Target, the sporulation-specific cell division protein SsgB from Streptomyces: MVNQHPLPEEGVREPSGAIALSVTAHMVMGRTRTVPVTVRFSYDRLEPFTMLLELPRPDGSGSARWSFARDLLQSGLHRASGEGDVRIWPPCRCNDRPDARLFLRDRTGSVLLDVPSQPLREWLVRTWVAVPPGEENQWIDWDVLVGRLLDGR

Starting design, a 63-residue minibinder: MRSEYGQYIEGLTREQKIELIEHVAEFMGPEDYELLFEFARNLLGESPEEVRAELREILRRRR

A model of the two together, with the target as the first chain:
């Protein structure tokens, strides 16, 4: 006995494939001067080591994007951490700053964001439920990984 | 080409830009000098020599 009905073609995979958070952050423009902005964090199980940060451009022409390690964000919530175009400082009780501070740069400049740390921690937990730390390899295509190792020299 | 966030920084005076650079410098360590220089250069839009001079002054004031 064989089920002859194929599963329906998956529709739009975009909403079901990402674990996302949108929060109001503050772009730091001085010691007391800030500009509120909406920032989107997203995690795709199919790229299990990384996360995506999206920041809308002021002119409405889309979003700037940074992709970096999920572990970098986790580390930055506890201690000053950085890699490539991203640097993160943890919340500081001594300065009464409950936000993580993110330094983000690209070819045209850089921006400093204060992001509420509690929603970030909660979002990280959601990503860990989906893909526990240390189990990311279960989502990696081994043929692609081997090809990268041979080509990366 | 202008920073993706250039509209926000174009409204700042040079004094406000210096204040922002000073604020950023307070939480960066000496190992972050090149990052601070890049930030300051993009923010001020001045020659590398002028920016280095300004950073030297800022860092000297911090002691």
């Amino acid at each position: 006995m064989v089920n002859q009905h194929p599963l329906p073609e998956e529709g739009v995979r975009e909403p079901s494939g990402a674990i996302a958070l949108s929060v109001t952050a503050h772009m730091v423009m001085g010691r007391t001067r800030t500009v509120p902005v909406t920032v989107r964090f997203s995690y795709d199980r199919l790229e299990p080591f990384t996360m995506l940060l999206e920041l809308p451009r002021p002119d409405g022409s889309g979003s700037a994007r940074w992709s970096f390690a999920r572990d970098l964000l986790q580390s930055g919530l506890h201690r000053a951490s950085g890699e490539g175009d991203v640097r993160i400082w943890p919340p500081c009780r001594c300065n009464d700053r409950p936000d993580a501070r993110l330094f983000l740069r690209d070819r045209t400049g850089s921006v400093l964001l204060d992001v509420p740390s509690q929603p970030l921690r909660e979002w990280l937990v959601r990503t860990w439920v989906a893909v526990p730390p240390g189990e990311e390899n279960q989502w990696i295509d081994w043929d692609v990984l081997v090809g990268r190792l041979l080509d990366g020299r | 080409m202008r920073s993706e966030y250039g509209q926000y920084i174009e409204g700042l005076t040079r004094e406000q830009k210096i204040e922002l650079i000073e604020h950023v410098a307070e939480f960066m360590g000496p190992e972050d000098y090149e990052l601070l220089f890049e930030f300051a250069r993009n923010l001020l839009g001045e020659s590398p020599e002028e920016v280095r001079a300004e950073l030297r002054e800022i860092l000297r004031r911090r002691r």

The site was a strand surface bordered by arginine-rich loops. In the starting design, helix 1 lay against the target's Met27, Met29, Leu55 and Pro58, helix 2 ran from its Arg31 loop to Trp89, and helix 3 faced its Arg87, Phe103 and Arg105. All structures and outcomes here were computed, with no assay behind any of them. Each trial was compared with the incumbent, the best design up to that point.

## Trial 1: E22Y

E22Y ranked worse. The binder's Glu22, in helix 2, had only grazed the target's Arg31, and the variant could not be placed reliably. So marginal a contact did not explain the result, although losing negative charge near an arginine may have mattered.

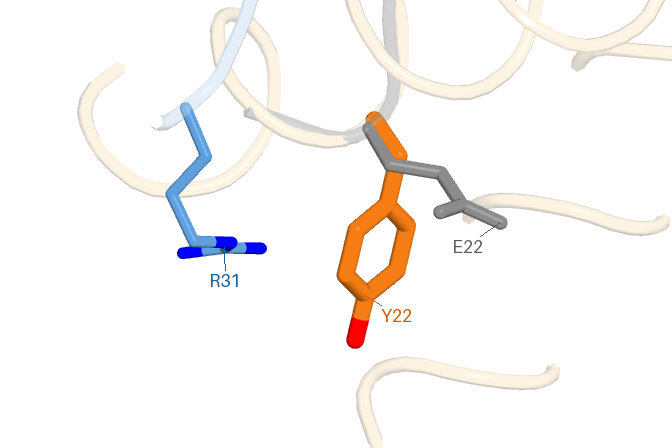
E22Y beside the target's Arg31, with the old side chain in gray, the new one in orange and target residues in blue. Each close-up shows one of several predicted models, with close polar atoms joined by dashes; the description keeps to bonds found in a majority of the models.

## Trial 2: E19H+L20I+E26Q

With E19H+L20I+E26Q, the modelled interface deteriorated sharply. In helix 2, Glu19 and Glu26 had formed salt bridges with the target's Arg33 and Arg31, respectively, while Leu20 rested on its Val28, Met29 and Gly30. The variant's placement was uncertain. Removing both acids plausibly hurt, but no substitution could be blamed individually.

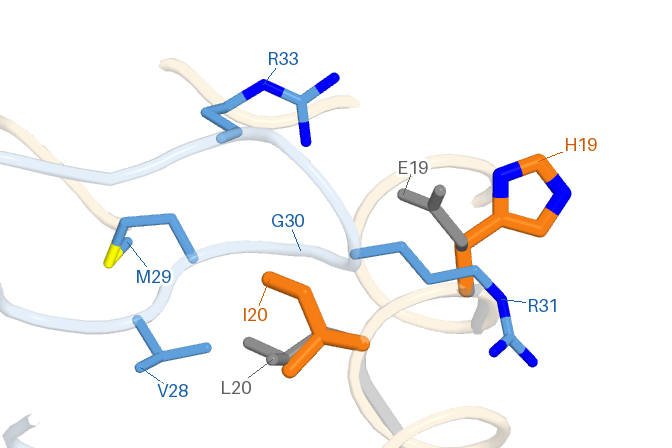
L20I and E19H, overlaid on the earlier pose, near the target's Val28 to Arg31 and Arg33.

## Trial 3: S3N+Q16K+F27H

S3N+Q16K+F27H was predicted to be strongly deleterious, and gave no dependable model of the complex. The binder's Ser3 had skimmed the target's Thr108 and Gly109, Gln16 had met Arg33, and Phe27 had lain against Trp89, Arg101 and Leu112. Lysine could have repelled Arg33, and histidine offered less nonpolar surface, but these effects were not separated.

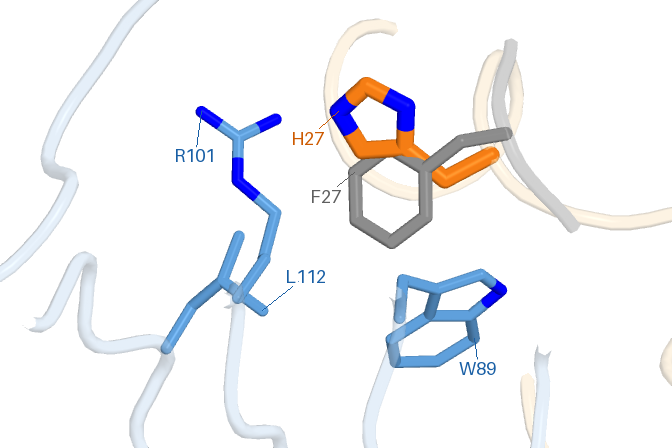
F27H, overlaid on the earlier pose, with the target's Trp89, Arg101 and Leu112.

## Trial 4: D32A

D32A was predicted to be neutral. Alanine in helix 3 gave up the salt bridge to the target's Arg87 and made no lasting contact. The backbone hydrogen bond between the binder's Glu4 and the target's Thr108 also disappeared. Neither interaction seemed essential in this design.

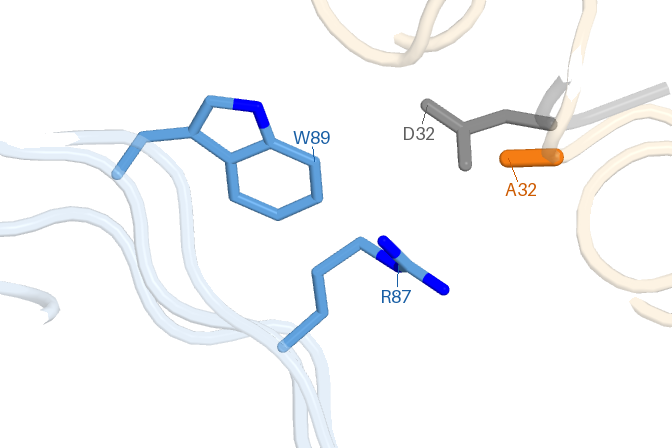
D32A with the target's Arg87 and Trp89.

## Trial 5: F27V

F27V was computed to be unfavorable, and the binder's position became uncertain. Valine is short and β-branched, so it probably could neither cover the target's Trp89, Arg101 and Leu112 as the ring had, nor offer polar contacts in exchange.

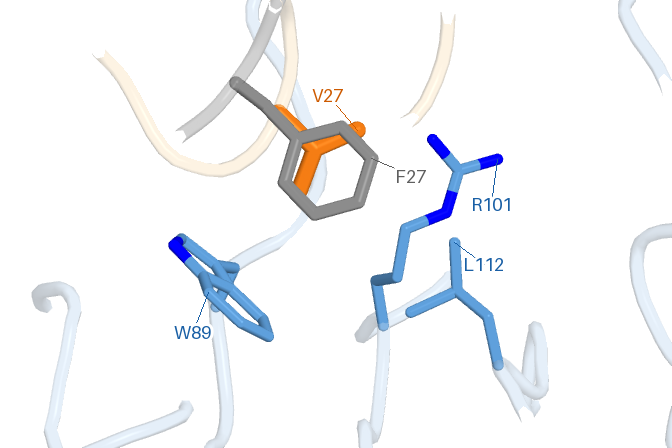
F27V with the target's Trp89, Arg101 and Leu112.

## Trial 6: N42Q

N42Q left the ranking essentially unchanged. The longer amide in helix 3 stayed against the target's Gly109 and added hydrogen bonding to Ser110, which the binder's Phe39 now also touched. Glu4 again lost its bond to the target's Thr108. The added polar contacts brought no net gain, perhaps because water satisfies such groups equally well.

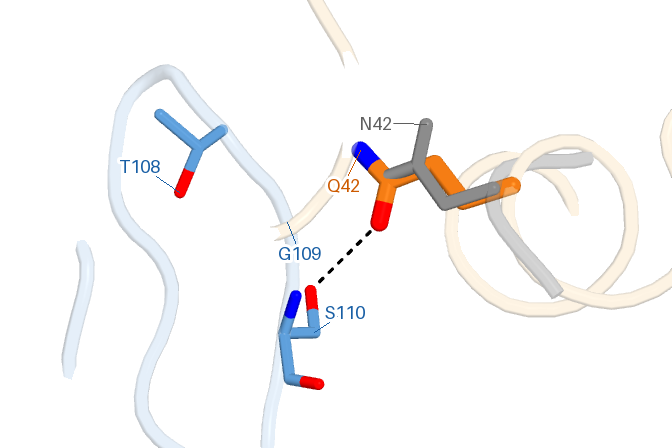
N42Q with the target's Thr108, Gly109 and Ser110.

## Trial 7: E4R+Y8F+E19A

E4R+Y8F+E19A ranked far worse and could not be positioned with confidence. The substitutions removed the salt bridges from Glu4 and Glu19 to the target's Arg57 and Arg33, and took the hydroxyl from Tyr8, which had contacted the target's Met27, Met29, Val35 and Pro58. Placing an arginine near Arg57 was one possible cause among several.

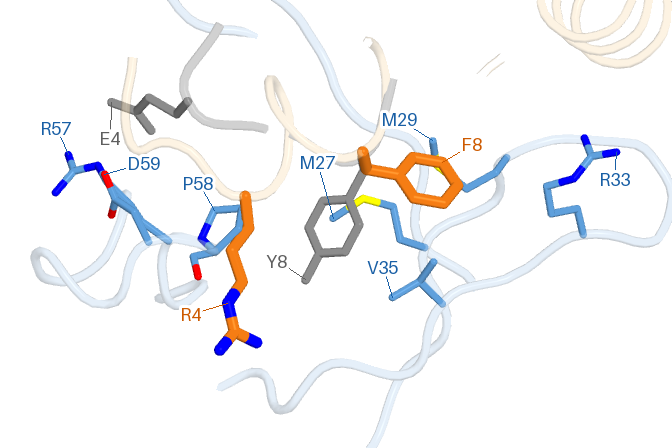
Y8F and E4R, overlaid on the earlier pose, near the target's Met27, Met29, Val35, Arg57 and Pro58.

## Trial 8: E22P

E22P was computed to be highly unfavorable, with no reliable binding pose. Like tyrosine, proline removed the acid near the target's Arg31. It also lacks a backbone NH, and distortion of helix 2 could account for the larger penalty.

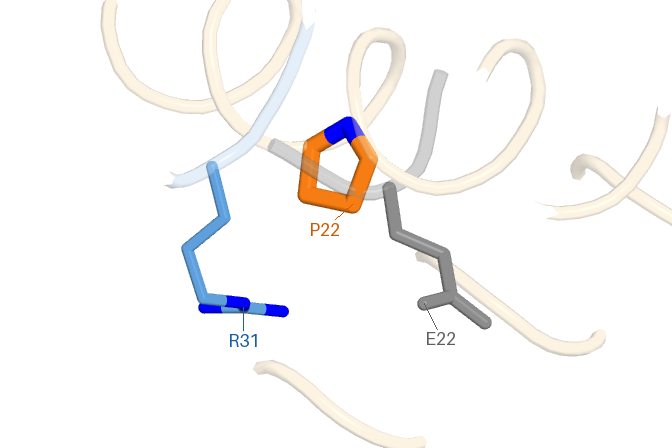
E22P beside the target's Arg31.

## Trial 9: I9M

I9M ranked about level with the incumbent. Methionine in helix 1 touched the target's Met29, as isoleucine had. The binder's Tyr5 gained contact with the target's Trp66 but lost Pro58 and its hydrogen bond to the Leu55 backbone, while Glu4 lost its bond to Thr108. The gain and losses apparently balanced.

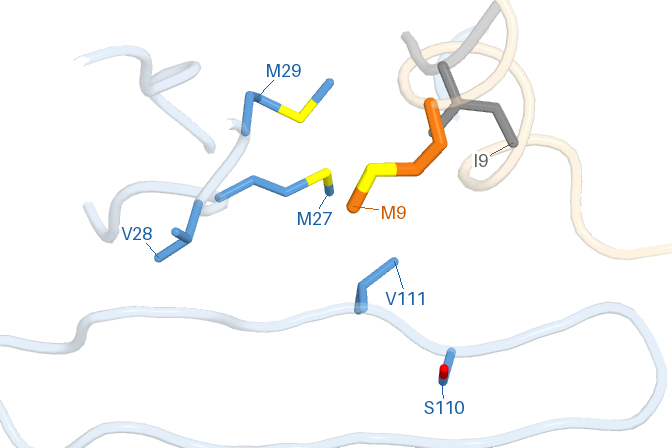
I9M with the target's Met27, Val28, Met29, Ser110 and Val111.

## Trial 10: F27E

F27E ranked better and became the incumbent. In place of the ring's contacts with the target's Trp89, Arg101 and Leu112, glutamate reached a neighboring loop, touching Cys92, hydrogen bonding to Asn95 and forming a salt bridge with Arg97. The binder's Val24 took up contact with Leu112, although Glu4 lost its bond to the target's Thr108. A long acid seemed to suit this polar, basic edge, offering partners that valine could not.

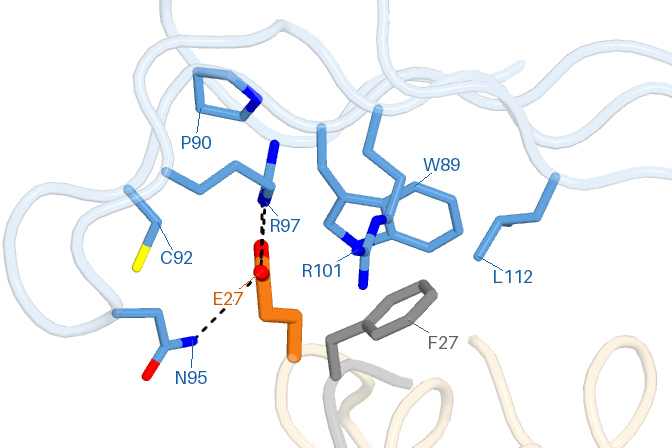
F27E with the target's Trp89, Cys92, Asn95, Arg97, Arg101 and Leu112.

## Trial 11: E19Y

The modelled interface deteriorated greatly with E19Y. In the incumbent, Glu19 had lain against the target's Gly30 and Arg31 and hydrogen bonded to the Arg31 backbone. The variant had no trustworthy pose. Every design lacking this glutamate had fared badly, suggesting that the basic loop preferred an acid here, though only this trial isolated the position.

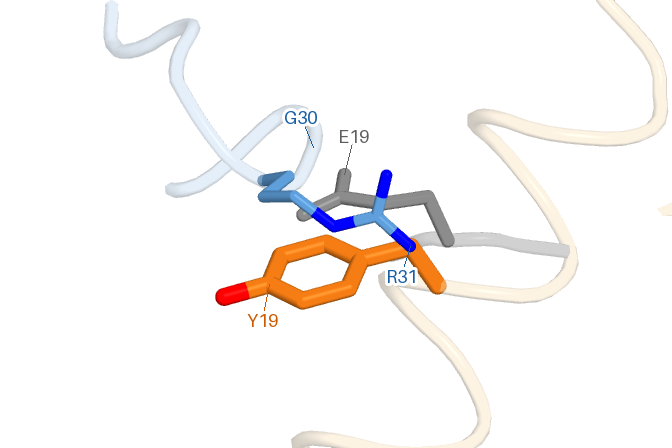
E19Y with the target's Gly30 and Arg31.

## Trial 12: Q16E

Q16E was predicted to be deleterious. Glutamate in helix 2 turned a glancing contact with the target's Arg33 into a salt bridge, while the binder's His23 lost contact with the target's Gly30. The contacts did not clearly explain the decline, but an extra ion pair was evidently no guarantee of improvement.

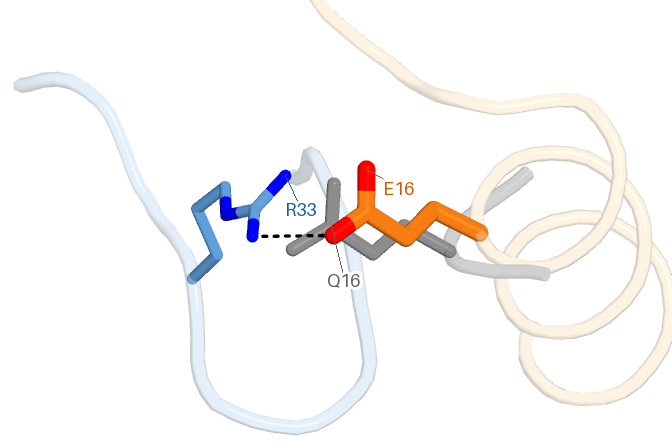
Q16E beside the target's Arg33.

## Trial 13: H23F

H23F ranked worse. Phenylalanine in helix 2 kept contact with the target's Gly30 and Arg31 and reached Val28, but touched Arg101 without histidine's hydrogen bond. The binder's Tyr5, Glu19 and Glu27 also lost interactions with the target's Pro58, Arg31 backbone and Cys92, respectively. A smaller, polar ring appeared to fit better among these arginines.

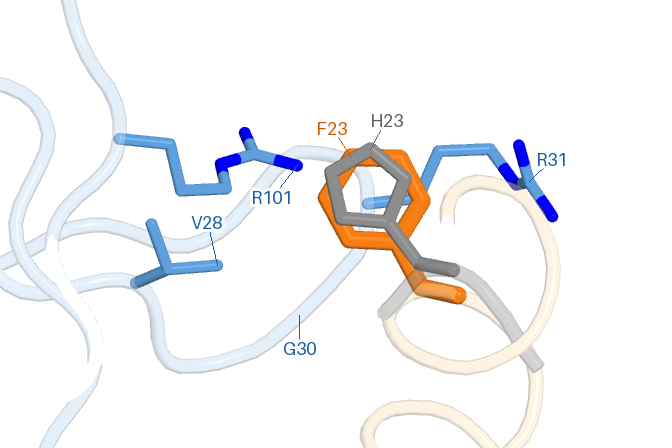
H23F with the target's Val28, Gly30, Arg31 and Arg101.

## Trial 14: L12H+E19R+E38Y

L12H+E19R+E38Y was computed to be very unfavorable, leaving the binder's placement unresolved. Leu12, in a binder loop, had rested against the target's Arg33, and Glu38 had paired with its Arg105. Position 19 now presented a positive charge to the target's Arg31 loop. Repulsion there was plausible, but the other substitutions may have contributed.

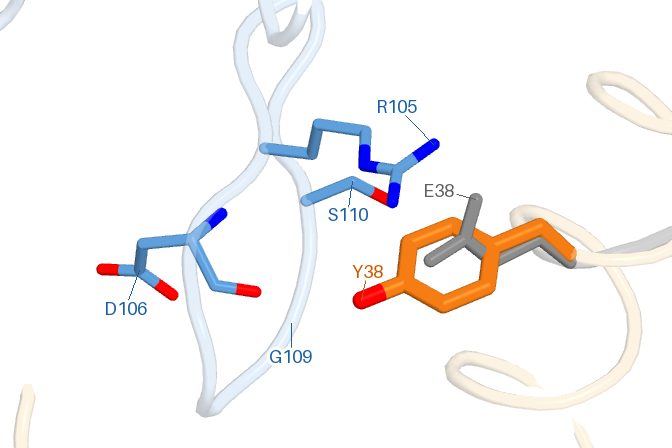
E38Y, overlaid on the earlier pose, with the target's Arg105, Asp106, Gly109 and Ser110.

## Trial 15: I9Y

I9Y was predicted to be beneficial and was carried forward alongside F27E. Tyrosine retained the contact with the target's Met29, which the binder's Leu12 now joined. Ser3 hydrogen bonded to the target's Thr108 backbone, and Tyr5 gained Trp66 while losing Met27 and its bond to Leu55. Since methionine had been neutral, the aromatic ring may have seated helix 1 better.

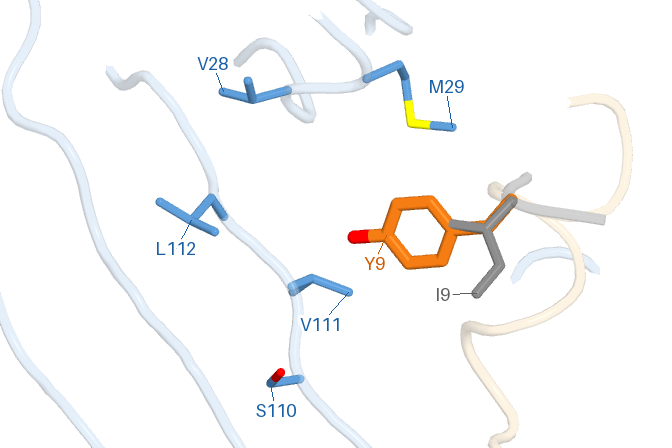
I9Y with the target's Val28, Met29, Ser110, Val111 and Leu112.

## Trial 16: E4I+Y5W+E38S

The modelled interface improved with E4I+Y5W+E38S, which became the incumbent. Ile4 gave up the salt bridge to the target's Arg57 but removed a like charge near Asp106, and lay along Arg57, Pro58 and Asp59. Trp5 kept tyrosine's contacts with the target's Leu55, Pro58, Ala64, Trp66 and Val111, added Arg57 and Gly109, and hydrogen bonded to Asp106.

Ser38 scarcely reached the target's Arg105, and the binder's Glu34 took over that salt bridge. Leu12 lost contact with the target's Met29, and Glu19 with Gly30 and Arg31. Fuller packing by helix 1 was a plausible source of the gain, but no substitution was tested alone.

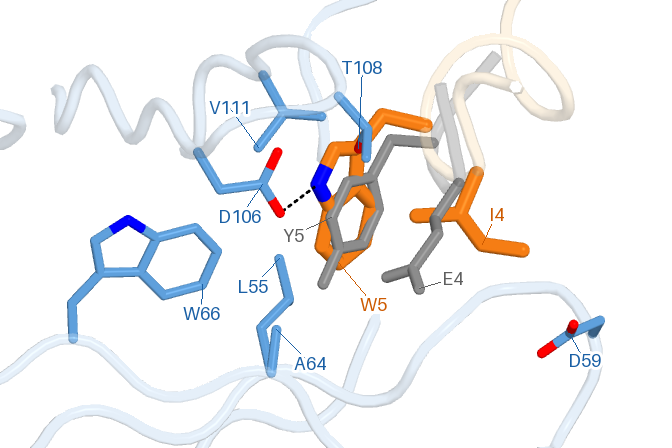
Y5W and E4I with the target's Leu55, Asp59, Ala64, Trp66, Asp106 and Val111.

## Trial 17: L35D

L35D was computed to be unfavorable. Leucine in helix 3 had lain against the target's Arg87 and Phe103. Aspartate kept Phe103 and paired with Arg105, but the binder's Glu34 lost that same salt bridge, and Asp32 and Phe39 lost packing with the target's Arg87 and Leu112. The variant seemed to trade nonpolar contact for a merely relocated ion pair.

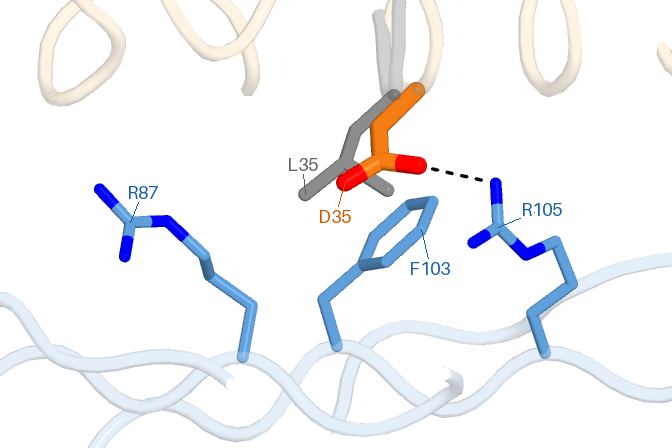
L35D with the target's Arg87, Phe103 and Arg105.

## Trial 18: D32T

D32T ranked worse. Threonine still touched the target's Arg87, but both its own position and the binder's Glu31 lost their salt bridges to it. Phe39 left the target's Leu112, although Glu27 gained contact with Trp89 and a salt bridge to Arg101. Because D32A had been neutral in an earlier design, charge alone was an incomplete explanation. Threonine's β-branching or the changed background may have mattered.

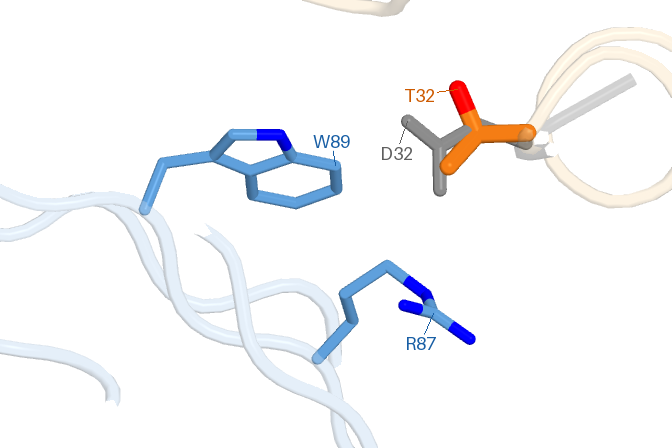
D32T with the target's Arg87 and Trp89.

## The final design

The best design, from trial 16, carried E4I+Y5W+I9Y+F27E+E38S. It ranked far better than the start, and its interface was predicted with confidence.

Final sequence: MRSIWGQYYEGLTREQKIELIEHVAEEMGPEDYELLFSFARNLLGESPEEVRAELREILRRRR

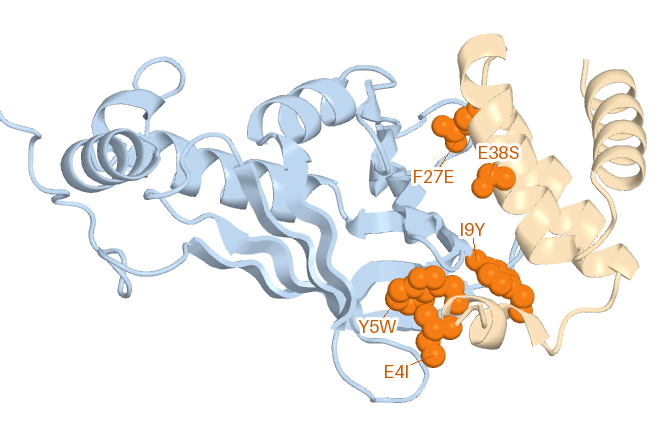
The final complex, with the target in pale blue, the binder in pale orange and side chains that differ from the start as orange spheres.

The predictions favored large nonpolar side chains on helix 1: Trp5 by the target's Leu55, Trp66 and Val111, Ile4 along its Arg57 loop, and Tyr8 and Tyr9 against its Met29. The binder's Leu20, Val24, Leu35 and Phe39 continued this packing across the target's Val28, Phe103 and Leu112, though of these only Leu35 was varied alone.

At the basic edges, the favored design used polar residues, with Glu27 facing the target's Arg97, His23 bonding to Arg101, Glu26 pairing with Arg31, Glu31 and Asp32 with Arg87, and Glu34 with Arg105. The predictions also favored keeping the binder's Glu19 and Glu22, despite their lack of close contacts in the final model. They disfavored proline or added aromatic rings at the helix 2 positions tried, valine at 27, threonine at 32, and new acids at 16 or 35, even though those acids formed salt bridges.